The starting design is an 82-residue minibinder modelled against a transcriptional regulator from Lactococcus.

Target sequence: MKFNIINAIRTNNFNDPDIQNKLISSWNDNQNLVKEAFTMGKTVFGVYHEYESNYKGDYSFSIGIEDFLKGKYDCSSYAWKKYEIDTSDKLGILNTWKIIWDAEEKGNLTRIYDFDLEVYDPNGKIYILVAYR

Starting design: MSPKKRFVFLFFLFVLASLYVMILAEQAKNDIDDEDNSDVLHDALEDYKDDFKEYAKEDFDFDDEEFEELIEDLKEIIDSFR

This is the structural model for those sequences.
């Protein structure tokens, strides 16, 4: 998969009192581009990247749009741990991040922390990809 | 904000953001451009409220007052959309 980002915000899960505005406004401010991408049959990404350290440090969040021909971000360079989201579970996304962070804290997952993805395909499938070694 | 409230807030925020993307995907299927989605997100949050409540109370021992405060914080975010 290849994609380009359309925005960037800088935040921290635990120290940024404005994280809610930054994350939700990213999607809201770019909603027409995201809808256009889905209409064209393109995959959309929540992109976590430019990590200061791990999930406790500062990072950038971006919206990514699939671009097979001209995408600057290339997923082929890494091994990915894939977590499929059961969309019938309203808490699926949060339970999955909880599993990821717990596995990392226990030493059962060693993350690379280059970029990690929430993947939204145009058919309604959702999954998380974390780069690991 | 207490560490437990911050942790639960962060996770509910991830759910809300993902829910918004799912709303945008559905709107794309119906060819809807430029929409103020605050009402749609309010309705979705009410639909998710019982699941959020169970998570907050069962896993993090929130009482009813702590939970309602967190839900009001989320509603303020939705209301801040322009």
């Amino acid at each position: 998969m290849k994609f380009n980002i359309i925005n960037a915000i800088r935040t921290n899960n635990f120290n940024d009192p404005d994280i809610q505005n930054k994350l939700i406004s990213s999607w809201n401010d770019n909603q027409n581009l995201v809808k256009e991408a889905f209409t064209m049959g393109k995959t959309v990404f929540g992109v976590y990247h430019e990590y200061e350290s791990n999930y406790k440090g500062d990072y950038s969040f971006s919206i990514g749009i699939e671009d097979f021909l001209k995408g600057k971000y290339d997923c082929s360079s890494y091994a990915w741990k894939k977590y499929e989201i059961d969309t019938s579970d309203k808490l699926g996304i949060l339970n999955t991040w909880k599993i990821i962070w717990d596995a990392e804290e226990k030493g059962n997952l060693t993350r690379i922390y280059d970029f990690d993805l929430e993947v939204y395909d145009p058919n309604g499938k959702i999954y998380i990809l974390v780069a690991y070694r | 904000m207490s560490p437990k409230k911050r942790f639960v807030f962060l996770f509910f925020l991830f759910v809300l953001a993902s829910l918004y993307v799912m709303i945008l995907a559905e709107q794309a299927k119906n060819d809807i451009d430029d929409e103020d989605n605050s009402d749609v997100l309010h309705d979705a949050l009410e639909d998710y409220k019982d699941d959020f409540k169970e998570y907050a109370k069962e896993d993090f021992d929130f009482d009813d007052e702590e939970f309602e405060e967190l839900i009001e914080d989320l509603k303020e975010i939705i209301d801040s959309f322009r």

The binder's first helix lies across the target, setting hydrophobic side chains against target L23, I24, W27, F38, L94, W97 and W101. Its second helix meets target K90, L91, L94 and K98, while a loop and the C-terminal region touch the edge of the site. All structures here are computed, and every statement about binding is a prediction from the modelled interface, not a measurement. Each candidate carries binder mutations made on the incumbent, the best design so far.

## Candidate 1: F11→W

F11→W weakens predicted affinity for the target. The larger ring keeps phenylalanine's contacts with target L94, K98 and W101 and adds W97. However, binder L10 leaves target F14 and binder F12 leaves target L94, so the extra bulk may unsettle neighbouring side chains.

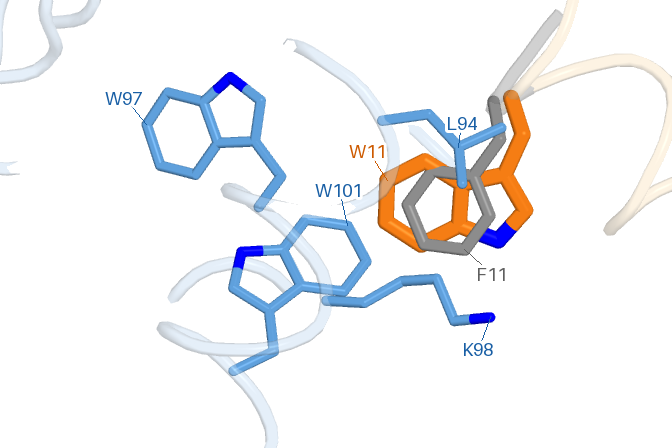
F11→W beside target L94, W97, K98 and W101, with the old side chain gray, the new one orange and target residues blue. Throughout, dashed lines are the polar contacts of just the one model drawn; the description keeps to bonds found in a majority of the models.

## Candidate 2: R6→N

Under R6→N, modelled binding is worse. Early in the first helix, arginine hydrogen-bonds to the backbone of target N13 and D16 and rests on target F14. The shorter asparagine holds no stable contact. Binder L10 and F12 also lose packing, so the cost may not be purely local.

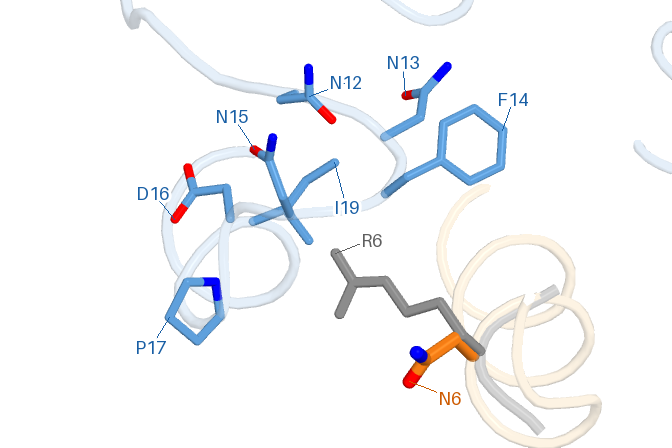
R6→N beside the target segment from N12 to I19.

## Candidate 3: F14→N/I32→V/Y48→L

With F14→N/I32→V/Y48→L, the modelled complex seems far more loosely bound. Binder F14 lies against target L23, W97 and W101, a hydrophobic patch that the small, polar asparagine hardly reaches. The loop's V32 loses the backbone hydrogen bond to target K35, while binder L48 still meets target K90. The loss cannot be assigned to any one mutation.

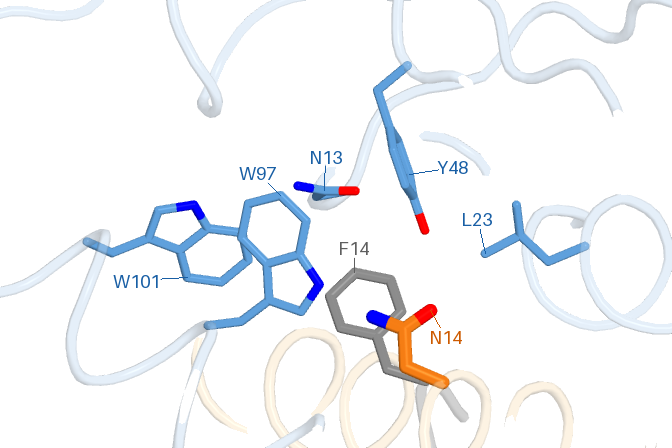
F14→N among target L23, Y48, W97 and W101.

## Candidate 4: D51→G

D51→G is predicted to lower affinity. In the second helix, aspartate forms a salt bridge with target K90 and packs against K90 and L91. Glycine only grazes L91. Losing the charge pair is a likely cause, and glycine also tends to destabilize helices.

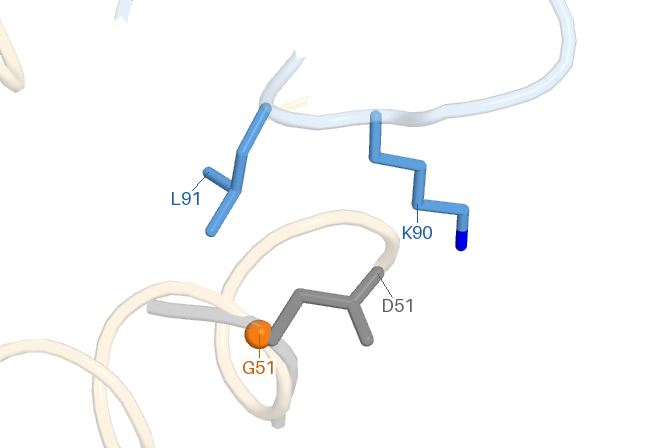
D51→G beside target K90 and L91.

## Candidate 5: Y20→F

Under Y20→F, computed binding is essentially unaffected, and the incumbent stays. Removing the hydroxyl removes a hydrogen bond to target N28, but the ring still lies against target W27 and N28. That hydrogen bond therefore appears dispensable.

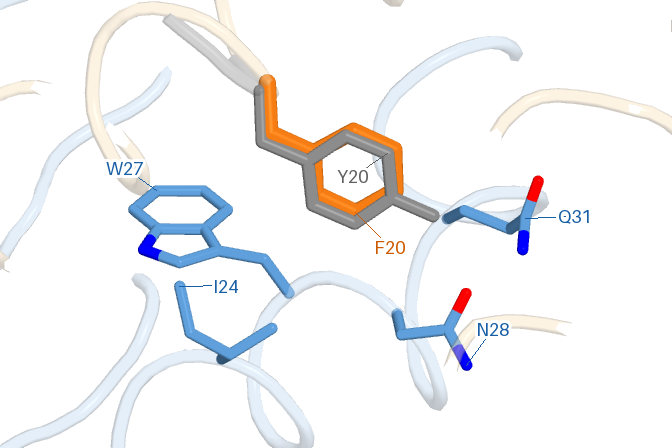
Y20→F beside target I24, W27, N28 and Q31.

## Candidate 6: L13→E

With L13→E, the predicted complex seems more loosely bound. Leucine sits mid-interface against target I19, Q20, L23 and I24, whereas glutamate keeps only Q20. A carboxylate is costly to strip of water and probably suits this largely aliphatic surface poorly.

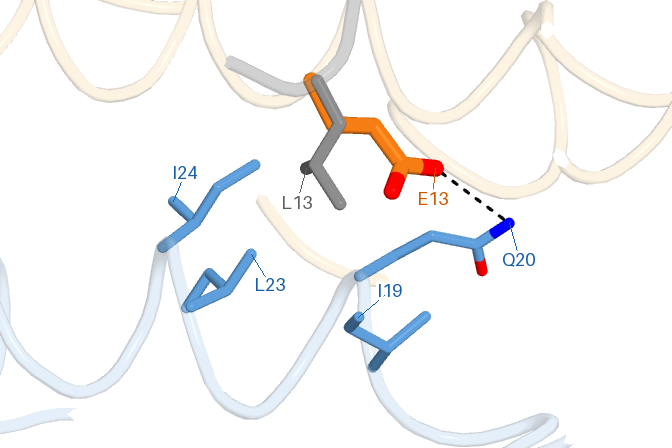
L13→E beside target I19, Q20, L23 and I24.

## Candidate 7: E35→Q

E35→Q leaves predicted affinity about where it is. The loop's backbone hydrogen bond to target Q31 disappears, and glutamine finds no lasting replacement. This peripheral contact seems to contribute little, and the mutation is not kept.

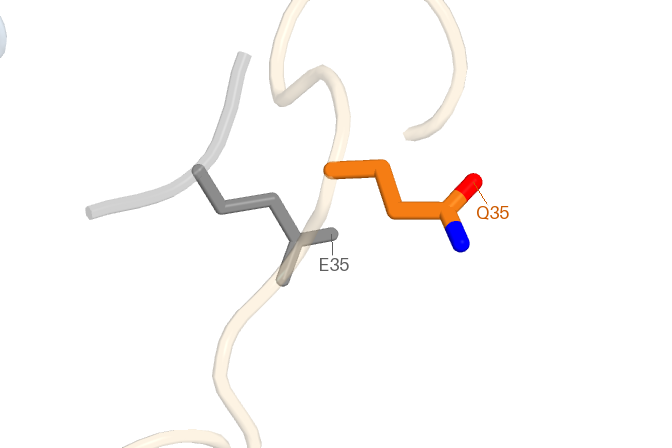
E35→Q, with the old binder laid onto the new pose and no target residue near enough to draw.

## Candidate 8: F11→W/F14→M/M22→Q

Under F11→W/F14→M/M22→Q, predicted binding is better, and this becomes the incumbent. Binder W11 again adds target W97 to its contacts. Binder M14 keeps W97 but gives up target L23 and W101, and Q22 touches target I126 as methionine did. Elsewhere, binder Y20 gains a hydrogen bond to target Q31.

Since F11→W alone is unfavorable, its companions evidently matter. A flexible methionine may make room for tryptophan around target W97, but no candidate separates its effect from that of Q22.

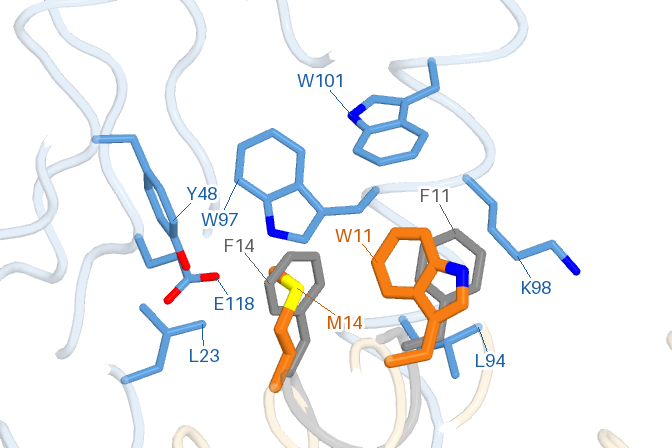
F11→W/F14→M among target L23, L94, W97, K98 and W101.

## Candidate 9: V21→P/D33→S/I77→L

With V21→P/D33→S/I77→L, the modelled complex seems less tightly held. Binder V21 nestles against target W27, F38 and Y120, and proline loses F38. Binder residue 33 only brushes target K35 in either form, while L77 adds target N21 to its Q20 contact. Binder S18 loses its hydrogen bond to target Y120. A helix-distorting proline is a plausible cause, though it is not tested alone.

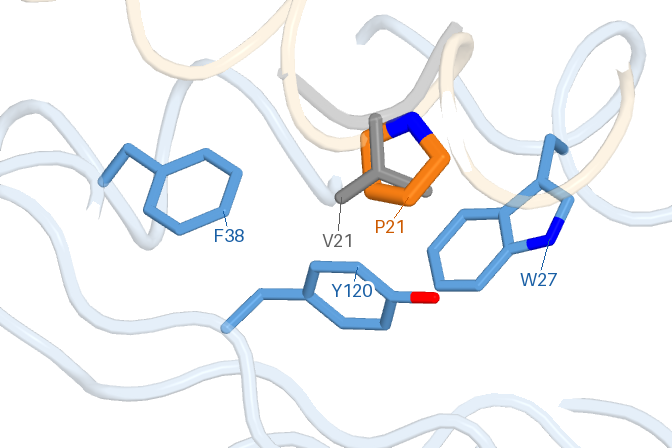
V21→P beside target W27, F38 and Y120.

## Candidate 10: A17→R

A17→R improves predicted affinity and joins the incumbent. Alanine touches only target I24, whereas arginine reaches both L23 and I24. Binder M14 also gains packing on target I93 and L94. The benefit may come from arginine's long aliphatic stem covering surface that alanine leaves open.

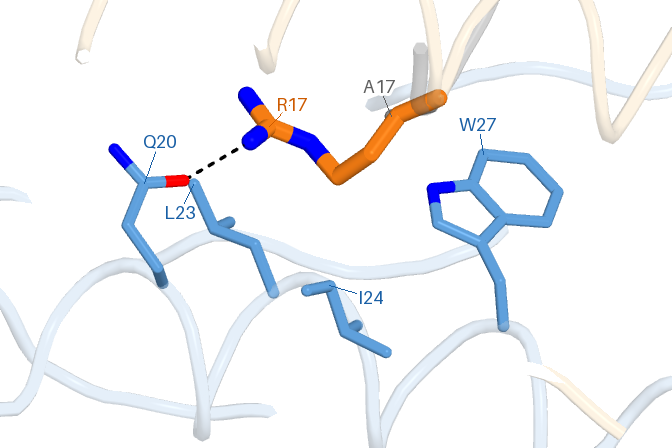
A17→R beside target Q20, L23, I24 and W27.

## Candidate 11: S18→I

Under S18→I, computed binding is much worse. Both side chains contact target I93 and Y120, but only serine can hydrogen-bond to Y120. Binder M14 and R17 also lose packing, suggesting that the branched isoleucine crowds a site suited to a small hydroxyl group.

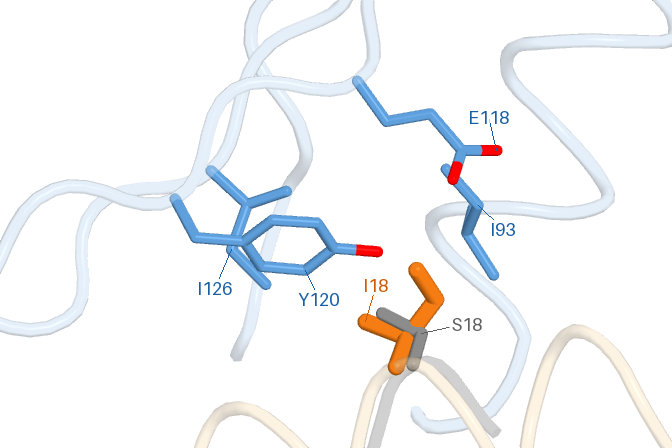
S18→I among target I93, E118, Y120 and I126.

## Candidate 12: L13→V

With L13→V, the modelled complex seems just as tightly bound, so leucine stays. In the incumbent, leucine contacts only target Q20. Valine adds L23 and I24, but binder W11, F12 and M14 each give up some packing. Compared with the glutamate result, this suggests that nonpolar character matters more here than exact size.

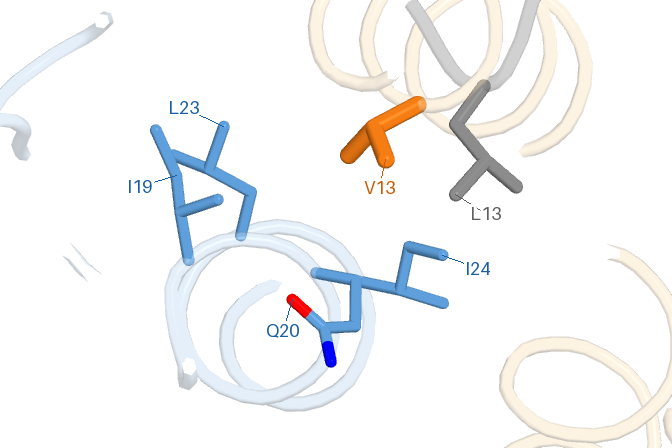
L13→V beside target I19, Q20, L23 and I24.

## Candidate 13: Y48→A

Y48→A sharply weakens predicted affinity. The binder's tyrosine, in the second helix, lies against target K90, which alanine scarcely reaches. Binder F12 and M14 both lose target L94, and new contacts from binder R17 to the target's own Y48 and F61 do not compensate. The ring may help position the binder as a whole.

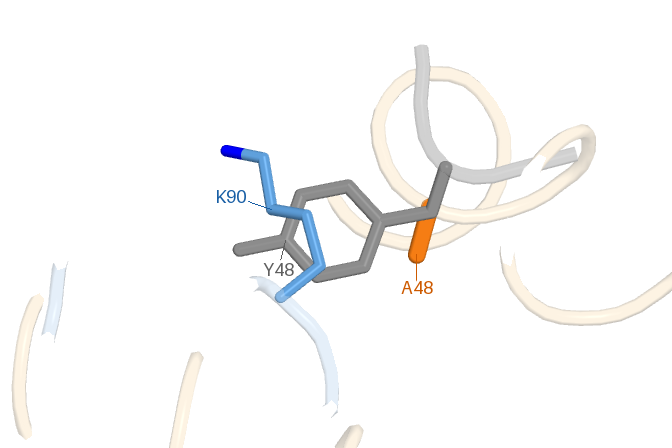
Binder Y48→A beside target K90.

## Candidate 14: R6→Q

Under R6→Q, predicted binding is about the same, and arginine is retained. Glutamine loses the hydrogen bonds to the backbone of target N13 and D16 and only skims target F14. Those bonds are thus unlikely to be essential. The contacts do not explain why asparagine fares worse, although it is tested on an earlier incumbent.

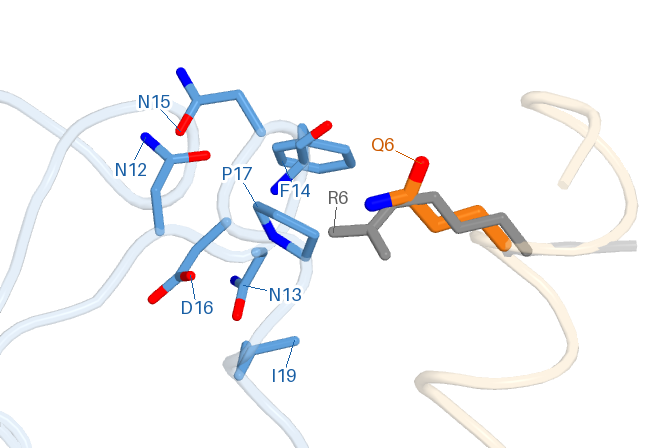
R6→Q beside the target segment from N12 to I19.

## Candidate 15: Y48→W

With Y48→W, the computed complex seems much more loosely bound. Tryptophan still packs against target K90, so that contact alone is insufficient. Binder S18 loses its hydrogen bond to target Y120, and binder R17 leaves target L23 while gaining a salt bridge with target E118. Smaller and larger replacements both disturb the first helix's contacts, suggesting that tyrosine's particular shape matters.

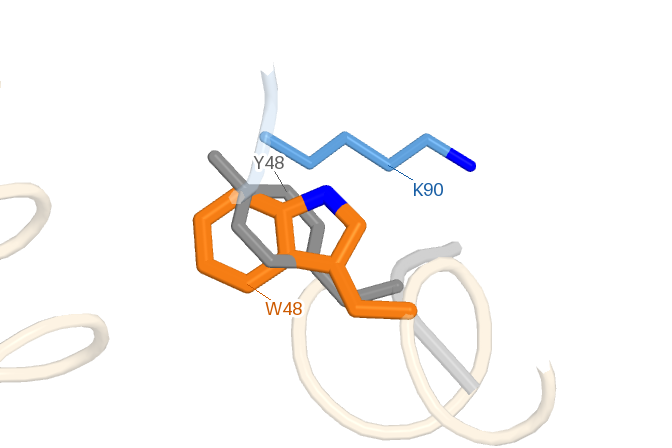
Binder Y48→W beside target K90.

## Candidate 16: L10→A/Y20→R/Y48→Q

L10→A/Y20→R/Y48→Q greatly reduces predicted affinity. The mutations replace the binder's leucine on target I19, its ring on target W27 and its ring on target K90. The model cannot place this binder reliably, so new contacts cannot be read. The result agrees with the sensitivity of binder position 48, but the other mutations may contribute.

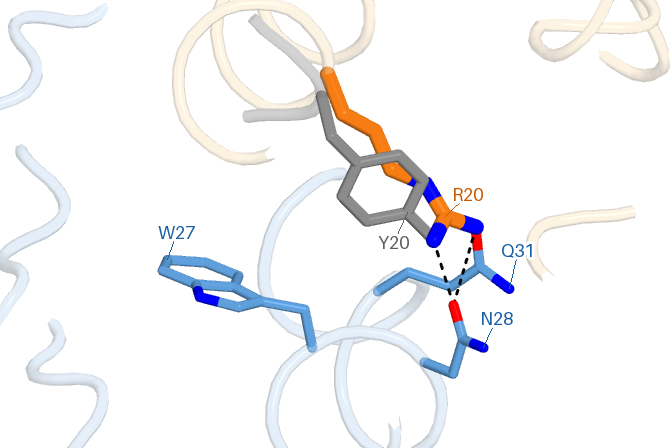
Y20→R, in an uncertain pose, near target W27, N28 and Q31.

## Candidate 17: L10→N

Under L10→N, predicted binding is better, and the mutation is carried forward. Leucine packs against target I19, whereas asparagine contacts target Q20 and hydrogen-bonds to it. Amide groups can both donate and accept hydrogen bonds, and this pairing plausibly outweighs the lost hydrophobic contact.

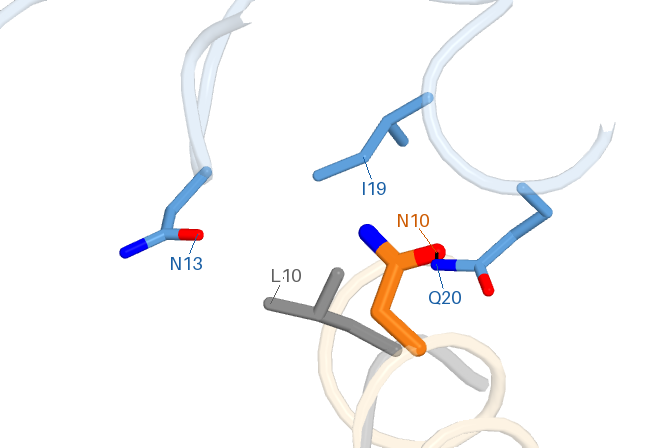
L10→N beside target N13, I19 and Q20.

## The resulting design

The best design overall carries L10→N/F11→W/F14→M/A17→R/M22→Q. Its modelled interface is confident, and it is predicted to bind far better than the starting design.

Final sequence: MSPKKRFVFNWFLMVLRSLYVQILAEQAKNDIDDEDNSDVLHDALEDYKDDFKEYAKEDFDFDDEEFEELIEDLKEIIDSFR

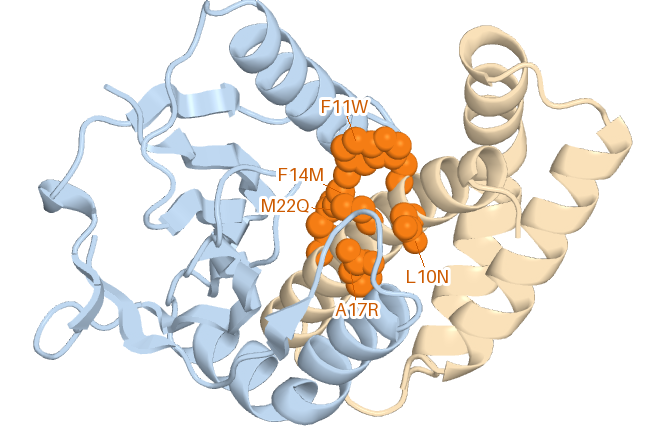
The final complex, with the target pale blue, the binder pale orange and the side chains that differ from the start as orange spheres.

The predictions favor a largely hydrophobic first helix with a few well-placed polar groups. Binder W11 and M14 cover target L94 and W97, and are favored as a set with Q22. Binder position 13 suits an aliphatic side chain, position 20 accepts either tyrosine or phenylalanine against target W27, and V21 meets target W27, F38 and Y120. Among the polar residues, binder N10 pairs with target Q20, the long R17 spans target L23 and I24, and the small S18 hydrogen-bonds to target Y120. On the second helix, the models favor keeping both Y48 and D51 against target K90.

The same predictions argue against glutamate at binder position 13, a bulky hydrophobe at 18, glycine at 51, asparagine at 6, tryptophan at 11 on its own, and replacing the tyrosine at 48. Less certainly, they also disfavor asparagine at 14 and proline at 21.